Designing a nanobody against a helicase domain from Orientia tsutsugamushi

A helical surface that mixes hydrophobic side chains with amides, hydroxyls and charges poses an awkward problem: covering the greasy parts also strips water from the polar groups between them. That is the site offered by this target, the DnaB-like helicase N-terminal domain protein of Orientia tsutsugamushi. All structures and binding outcomes here are computed predictions, not measurements.

The target sequence is: MEKDLAKIAPSNIQAEQMILGAILINNRALYNINEFLLPEHFYEPLHGKIYKSINLIISKGISATVISLKKYARQ

The starting nanobody is: QVQLQESGGGLVQAGGSLRLSCAASGSIVSRYWGTWYRQAPGKQREWVATMQRNGDIYYASSVEGRFTLSRDNAKNTVYLQMNSLKPEDTAVYYCNLKDEDGDYWGQGTQVTVSS

Predicted complex (target, then binder):
Amino acid sequence: MEKDLAKIAPSNIQAEQMILGAILINNRALYNINEFLLPEHFYEPLHGKIYKSINLIISKGISATVISLKKYARQ
Amino acid sequence: QVQLQESGGGLVQAGGSLRLSCAASGSIVSRYWGTWYRQAPGKQREWVATMQRNGDIYYASSVEGRFTLSRDNAKNTVYLQMNSLKPEDTAVYYCNLKDEDGDYWGQGTQVTVSS
Repeated sequence: MEKDLAKIAPSNIQAEQMILGAILINNRALYNINEFLLPEHFYEPLHGKIYKSINLIISKGISATVISLKKYARQ
Repeated sequence: QVQLQESGGGLVQAGGSLRLSCAASGSIVSRYWGTWYRQAPGKQREWVATMQRNGDIYYASSVEGRFTLSRDNAKNTVYLQMNSLKPEDTAVYYCNLKDEDGDYWGQGTQVTVSS
């Protein structure tokens, strides 16, 4: 089993995009990933902010999608 | 499977305090995101607060600063401390535990805040 997602790959930007994409495709993945991954672990600060927004949206019981991110990021 | 029992609801005057408890059996609460929702008669269910597995906590703006979510792993229980209660807080409060595979709900506990 993968034990530490924070140690992924020399291409941090691509790995970060893949992690965020995977969560948006399957929101239930966040429940496991969240134990090991914090917004400040992201190399790209914007990716960290997106991750934090995803955590908030899913905490509210709302599906995190590109559309809901755009809507709730303005609030 | 996981069973949840809420308790601690009741009738309280505005400005008062209550502590809701959500006791779990069948699994440990720290495996899950713990959430409280509430539902007033004739209204949609409203999100109140969530504690993520890593301990981060998010609150609805309507309750932030007045409500405190906590977890006691030894008692396998999630708590919602509600201070400075208002009539608008009157609702049935539901505990929810959720992870990648499961989504478990309690039966709810009534909170009534009189003016």

Numbering runs sequentially along each chain, not by an antibody scheme. At the outset, the binder's Trp33 in CDR1 lies against target Leu30, Tyr31, Asn34, Ile58 and Ser59, with CDR2, CDR3 and framework Trp47 also meeting the target. Each design is made from the best so far, the parent.

The first design is Arg53→Thr/Glu100→Arg. In CDR2, Arg53 forms a salt bridge with target Glu35 and hydrogen-bonds to the Tyr31 backbone; in CDR3, Glu100 grazes target Arg28, Tyr31 and Asn32. Think of the pair as a predicted upgrade to binding, and the new parent. Thr53 hydrogen-bonds to target Asn34, as the binder's Trp33 now does, while Arg100 stays peripheral. Better pairing with Asn34 may help, but neither replacement can take sole credit.

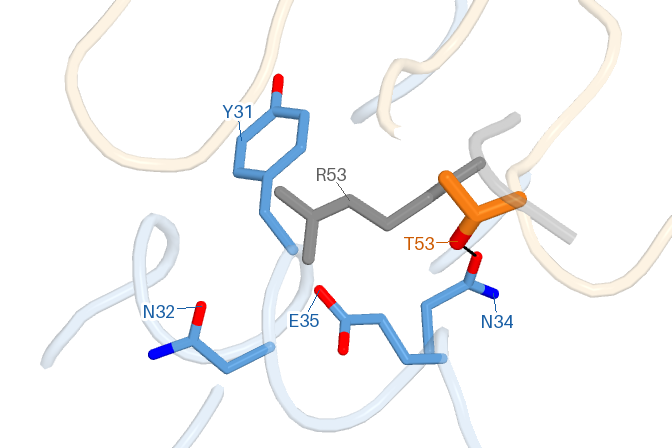
Arg53→Thr, with the old side chain gray, the new one orange, and target Tyr31, Asn32, Asn34 and Glu35 blue. These views use one predicted model apiece and draw its polar contacts as dashes; the description keeps to bonds found in a majority of the models.

Thr53→Arg/Lys98→Leu changes the threonine bonded to target Asn34 and a CDR3 lysine resting on target Tyr31. This nanobody plausibly binds far worse, by prediction, and the parent stays. No reliable complex emerges, so there are no contacts to explain the loss.

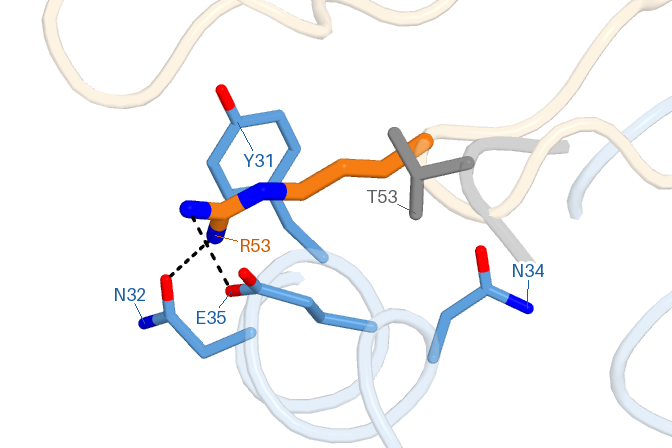
Thr53→Arg beside target Tyr31, Asn32, Asn34 and Glu35.

In Ile28→Thr/Tyr58→Met/Asp99→Thr, the old Ile28 has no steady partner, Tyr58 lies against target Lys52, Asn55 and Leu56, and Asp99 brushes target Tyr31. The design likely ranks alongside the parent in predicted binding and is not kept. Met58 covers target Asn55, Leu56 and Ser59, and the Thr99 backbone bonds to target Arg28, which loses its salt bridge with binder Asp101. Gains and losses may cancel.

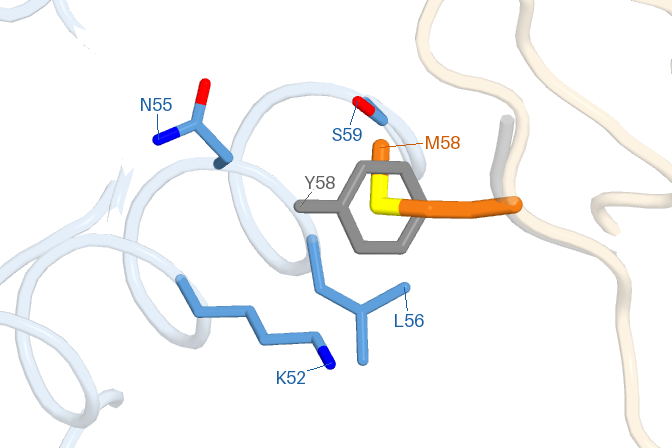
Tyr58→Met beside target Lys52, Asn55, Leu56 and Ser59.

Thr53→Ser takes a methyl group from the residue bonded to target Asn34. Predicted binding is impaired, so threonine stays. Ser53 only skims target Asn34 and Glu35, and binder Trp33 also loses its bond to Asn34. Since serine retains the hydroxyl, threonine's branching probably helps position this part of the loop.

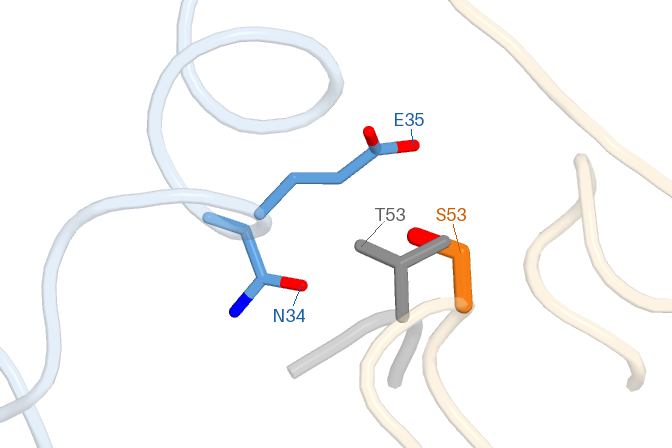
Thr53→Ser beside target Asn34 and Glu35.

Tyr58→Phe/Lys98→Ile/Asp99→Glu alters the ring on target Lys52, Asn55 and Leu56 and the neighbouring residues at target Tyr31. The model suggests lower affinity, and the design is dropped. Phe58 loses target Lys52, Ile98 still meets Tyr31, and the Glu99 backbone bonds to target Arg28. Binder Thr53 loses a bond to target Asn34 and the Asp101 salt bridge goes too, so the cause is hard to assign.

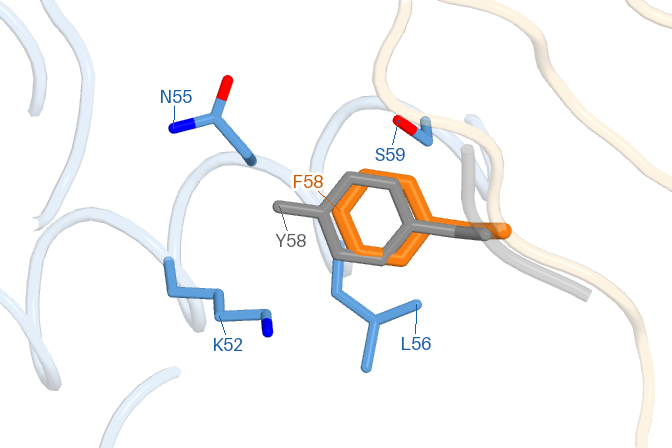
Tyr58→Phe beside target Lys52, Asn55, Leu56 and Ser59.

Gln52→Ile/Asp56→Asn/Tyr58→Arg falls within CDR2. Gln52 hydrogen-bonds to target Asn34, Asn55 and Ser59, Asp56 grazes target Leu38 and Pro39, and Tyr58 covers the patch around target Leu56. This amounts to a large predicted downgrade and is discarded. The model finds no convincing bound arrangement. Isoleucine cannot supply glutamine's hydrogen bonds, which is one possible cause.

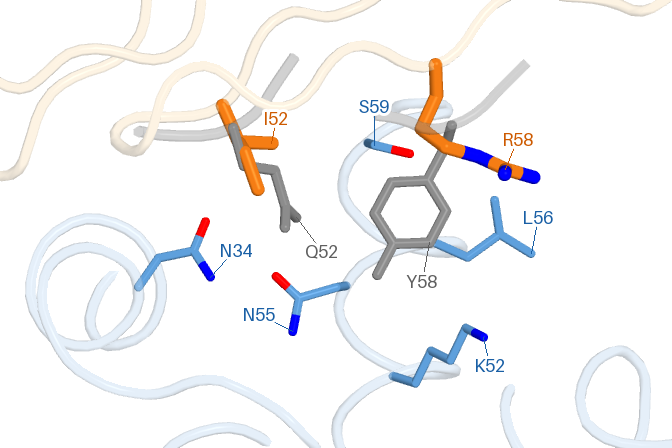
Gln52→Ile/Tyr58→Arg beside target Asn34, Lys52, Asn55, Leu56 and Ser59.

Lys98→Met puts an uncharged chain of similar size in place of the lysine on target Tyr31. With it, the nanobody is expected to bind worse, and lysine stays. Met98 still touches Tyr31, but binder Asp101 loses its salt bridge and Trp47 and Tyr58 lose some packing. Apparently position 98 contributes more than hydrophobic contact.

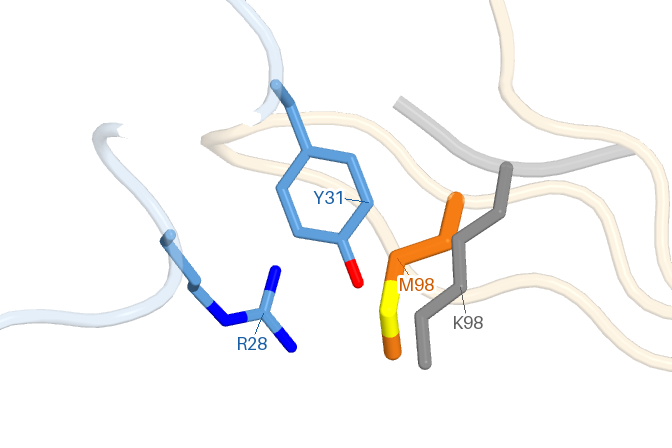
Lys98→Met beside target Arg28 and Tyr31.

Thr53→Ser/Asp99→Pro replaces the threonine at target Asn34 and the aspartate near target Tyr31. As a binder it likely ranks below the parent in the prediction, and is set aside. Ser53 manages a hydrogen bond to Asn34 this time, and Pro99 brushes target Arg28. Packing against target Leu38, Lys52 and Leu56 thins, perhaps because the loops settle differently.

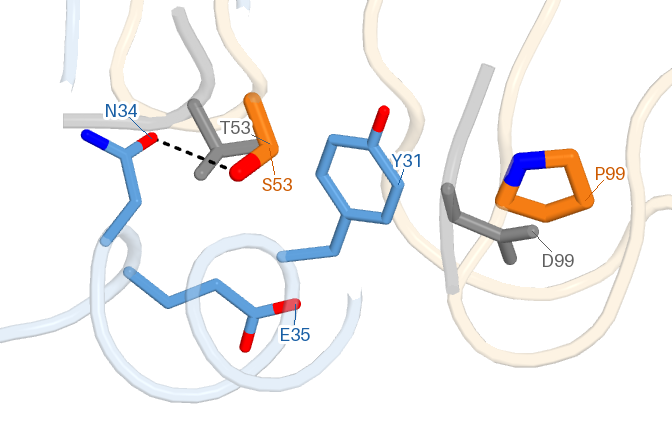
Thr53→Ser/Asp99→Pro beside target Tyr31, Asn34 and Glu35.

Asn54→Glu/Asp99→Asn changes an asparagine lying against target Asn34 and Leu38, along with the same aspartate near Tyr31. Modelled binding is roughly preserved, and the parent stands. Glu54 meets target Glu35 and bonds through its backbone to Asn34, while Asn99 remains marginal. The binder's Asp101 salt bridge again disappears without evident cost, suggesting it is dispensable.

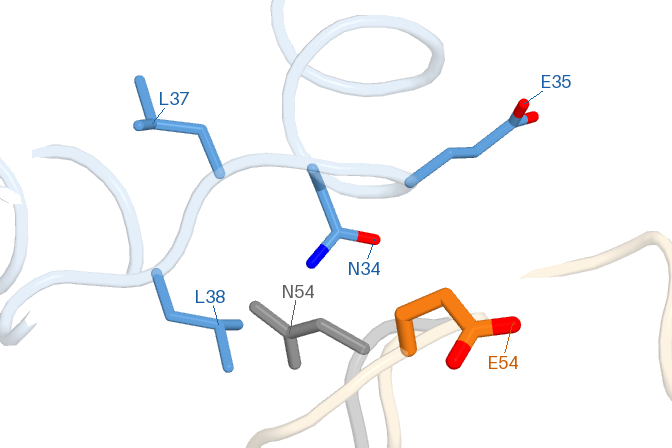
Asn54→Glu beside target Asn34, Glu35, Leu37 and Leu38.

Lys98→Arg exchanges the amine of the lysine on target Tyr31 for a guanidinium group. The model puts affinity higher than before, and this becomes the parent. Arg98 keeps the packing and adds hydrogen bonds to target Tyr31 and the backbone of Ile58 and Ser59. Binder Tyr37 and Arg100 gain bonds to the target backbone at Lys60 and Arg28 respectively, though Trp33 and Thr53 give up bonds to Asn34. Arginine's reach and spread of donors probably suit the carbonyls exposed where this target helix ends.

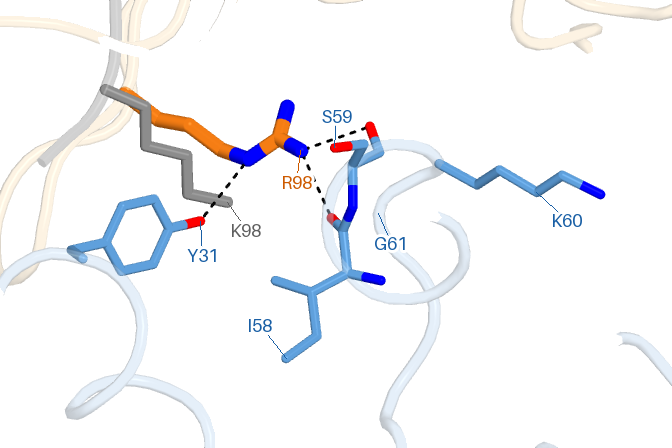
Lys98→Arg beside target Tyr31, Ile58, Ser59, Lys60 and Gly61.

Tyr58→Met/Asp99→Thr/Asp101→Asn replaces the tyrosine around target Leu56 and the aspartates that lightly touch target Tyr31 and Arg28. Count it as a large downgrade to predicted binding, not carried forward. Met58 lies on target Asn55 and Leu56, the Thr99 backbone bonds to Arg28, and Asn101 has no lasting contact. Binder Arg98 loses its bond to Tyr31 and Arg100 its hold on Arg28, so removing both negative charges may disturb CDR3.

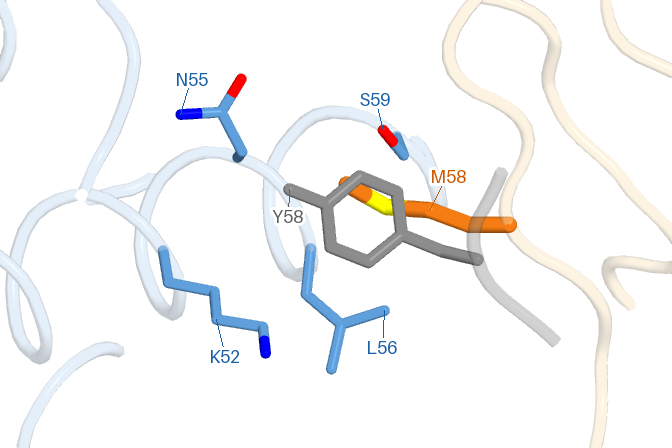
Tyr58→Met beside target Lys52, Asn55, Leu56 and Ser59.

Tyr58→Trp/Arg100→Trp changes the ring on target Lys52, Asn55 and Leu56 and the arginine bonded to the target's Arg28 backbone. The modelled nanobody plausibly binds worse, so the parent stays. Both tryptophans keep their predecessors' packing partners, but Trp100 lacks the hydrogen bond. The extra bulk seems to buy nothing.

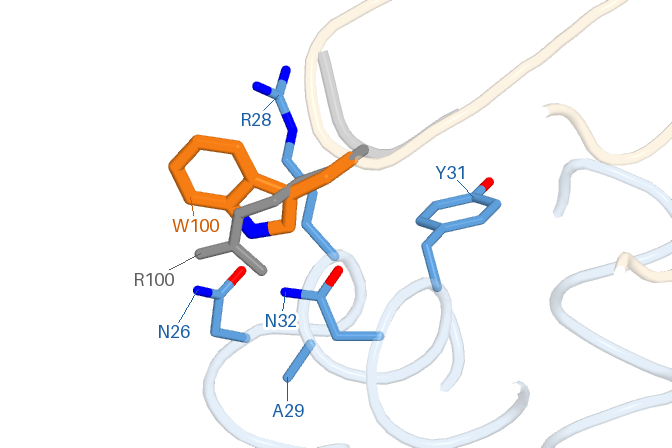
Arg100→Trp beside target Asn26, Arg28, Tyr31 and Asn32.

In Asp56→Asn/Tyr58→Met/Asp103→Glu, the old Asp56 skims target Leu38, Tyr58 covers target Lys52, Asn55 and Leu56, and Asp103 has no steady partner. The design likely ranks above the parent in computed binding, and replaces it. Met58 trades Lys52 for target Ser59, while Asn56 and Glu103 make no stable contact. Binder Thr53 now bonds to target Glu35, and Arg98 and Arg100 gain packing on Ser59 and Tyr31 respectively. Met58 also appears in designs that tie or lose, so the benefit may depend on the combination.

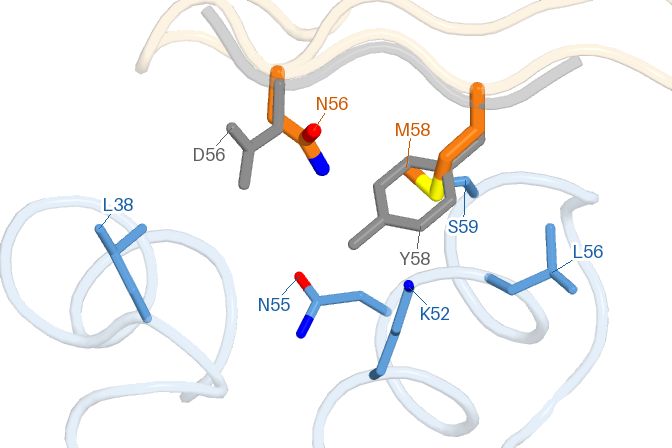
Tyr58→Met/Asp56→Asn beside target Leu38, Lys52, Asn55, Leu56 and Ser59.

Next is Thr53→Arg/Arg98→Leu/Arg100→Lys. Thr53 bonds to target Glu35, Arg98 links target Tyr31 to the helix end, and Arg100 rests on target Tyr31 and the like-charged Arg28. Predicted binding is severely impaired, and the parent stands. Arg53 forms a salt bridge with Glu35 and hydrogen bonds nearby, and Lys100 bonds through its backbone to Tyr31, but Leu98 merely leans on Tyr31. The new bonds apparently cannot make up for what is lost.

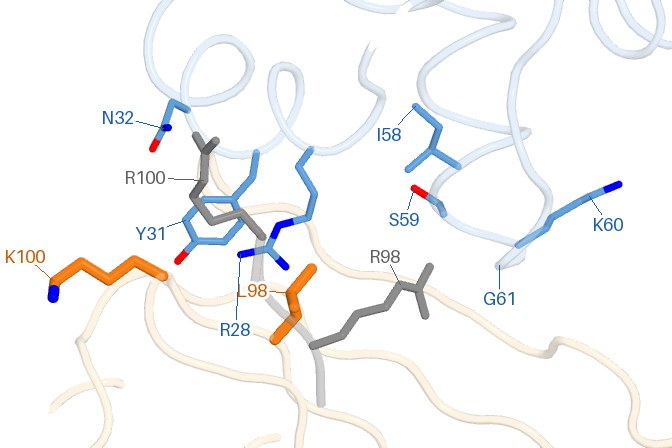
Arg98→Leu/Arg100→Lys beside target Arg28, Tyr31, Ile58 and Ser59.

Arg98→Leu alone replaces the arginine bonded to target Tyr31, Ile58 and Ser59. The model suggests far lower affinity, so arginine stays. Leu98 retains only the Tyr31 packing, and binder Tyr37 and Trp47 lose their bonds to the target backbone at Lys60 and Ser59. This replacement is enough for a large loss, probably because arginine both grips the helix end and supports the framework contacts there.

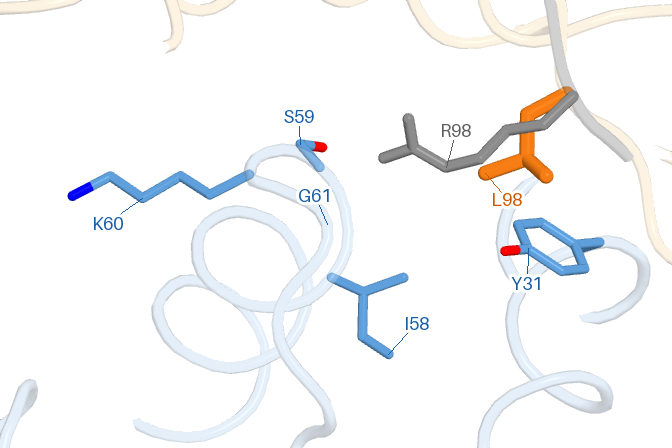
Arg98→Leu beside target Tyr31, Ile58, Ser59, Lys60 and Gly61.

Thr50→Val/Gln52→Val changes a threonine bonded to the target's Ser59 backbone and the glutamine bonded to target Asn34, Asn55 and Ser59. Think of it as a steep downgrade in expected binding, leaving the parent in place. Val50 still touches Ser59 and Val52 touches Asn34, but those hydrogen bonds vanish. Covering polar groups without pairing them is the likely cost, though each replacement's share is unknown.

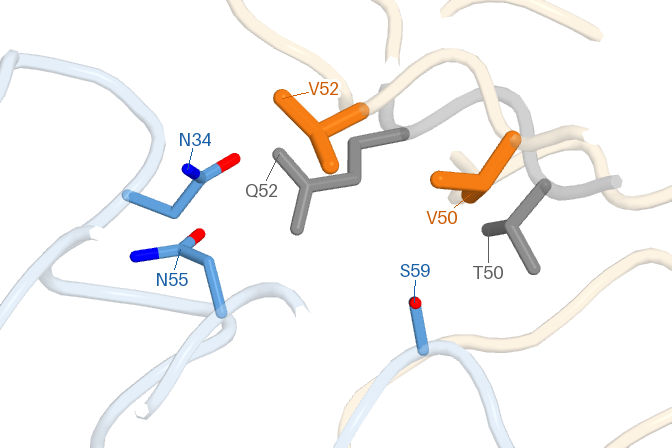
Thr50→Val/Gln52→Val beside target Asn34, Asn55 and Ser59.

Met58→Tyr/Arg98→Val/Asp99→Thr replaces the methionine on target Asn55, Leu56 and Ser59, the arginine at the helix end, and the aspartate grazing target Tyr31. This nanobody is predicted to bind far worse and is not kept. Tyr58 meets only Leu56 and Val98 only Tyr31, while the Thr99 backbone bonds to target Arg28. Binder Tyr37 again lets go of target Lys60, making the missing arginine the leading suspect.

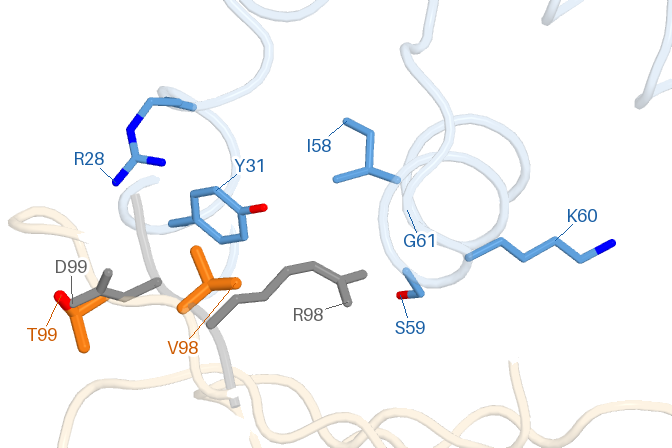
Arg98→Val/Asp99→Thr beside target Arg28, Tyr31, Ile58 and Ser59.

The best design overall carries Arg53→Thr/Asp56→Asn/Tyr58→Met/Lys98→Arg/Glu100→Arg/Asp103→Glu. It is predicted to bind far better than the starting nanobody, with a confidently modelled interface.

Its sequence is: QVQLQESGGGLVQAGGSLRLSCAASGSIVSRYWGTWYRQAPGKQREWVATMQTNGNIMYASSVEGRFTLSRDNAKNTVYLQMNSLKPEDTAVYYCNLRDRDGEYWGQGTQVTVSS

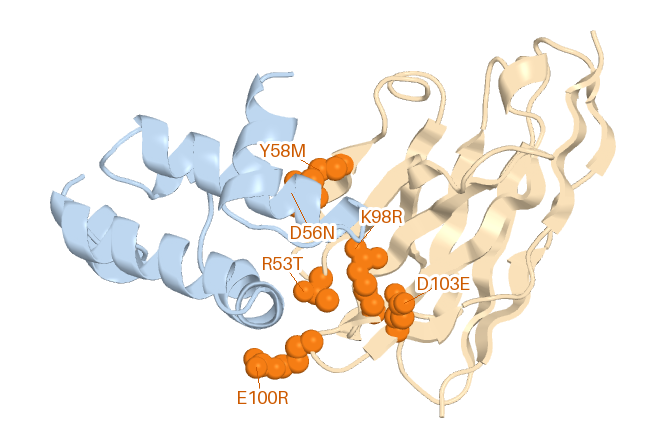
The final complex, with the target pale blue, the binder pale orange, and side chains that differ from the start as orange spheres.

The predictions favor a binder that surrounds aromatic packing with hydrogen bonds. Its Trp33 and Trp47 supply much of the packing, and Tyr37 meets target Lys60, though none of these is varied here. The clearest preference is for arginine at binder position 98, joining target Tyr31 to the Ile58 and Ser59 backbone. In CDR2, the predictions favor polar Thr50 and Gln52 facing target Asn34, Asn55 and Ser59, and threonine over serine at 53. Binder Met58 and Arg100 fit at the edges, but are supported only in combination with other replacements.

The things to avoid are aliphatic side chains or methionine at 98 and valines together at 50 and 52. Paired tryptophans at 58 and 100 also fare worse, and neutralizing both Asp99 and Asp101 looks risky. On this surface, a replacement that keeps the packing but drops the polar group generally costs predicted affinity.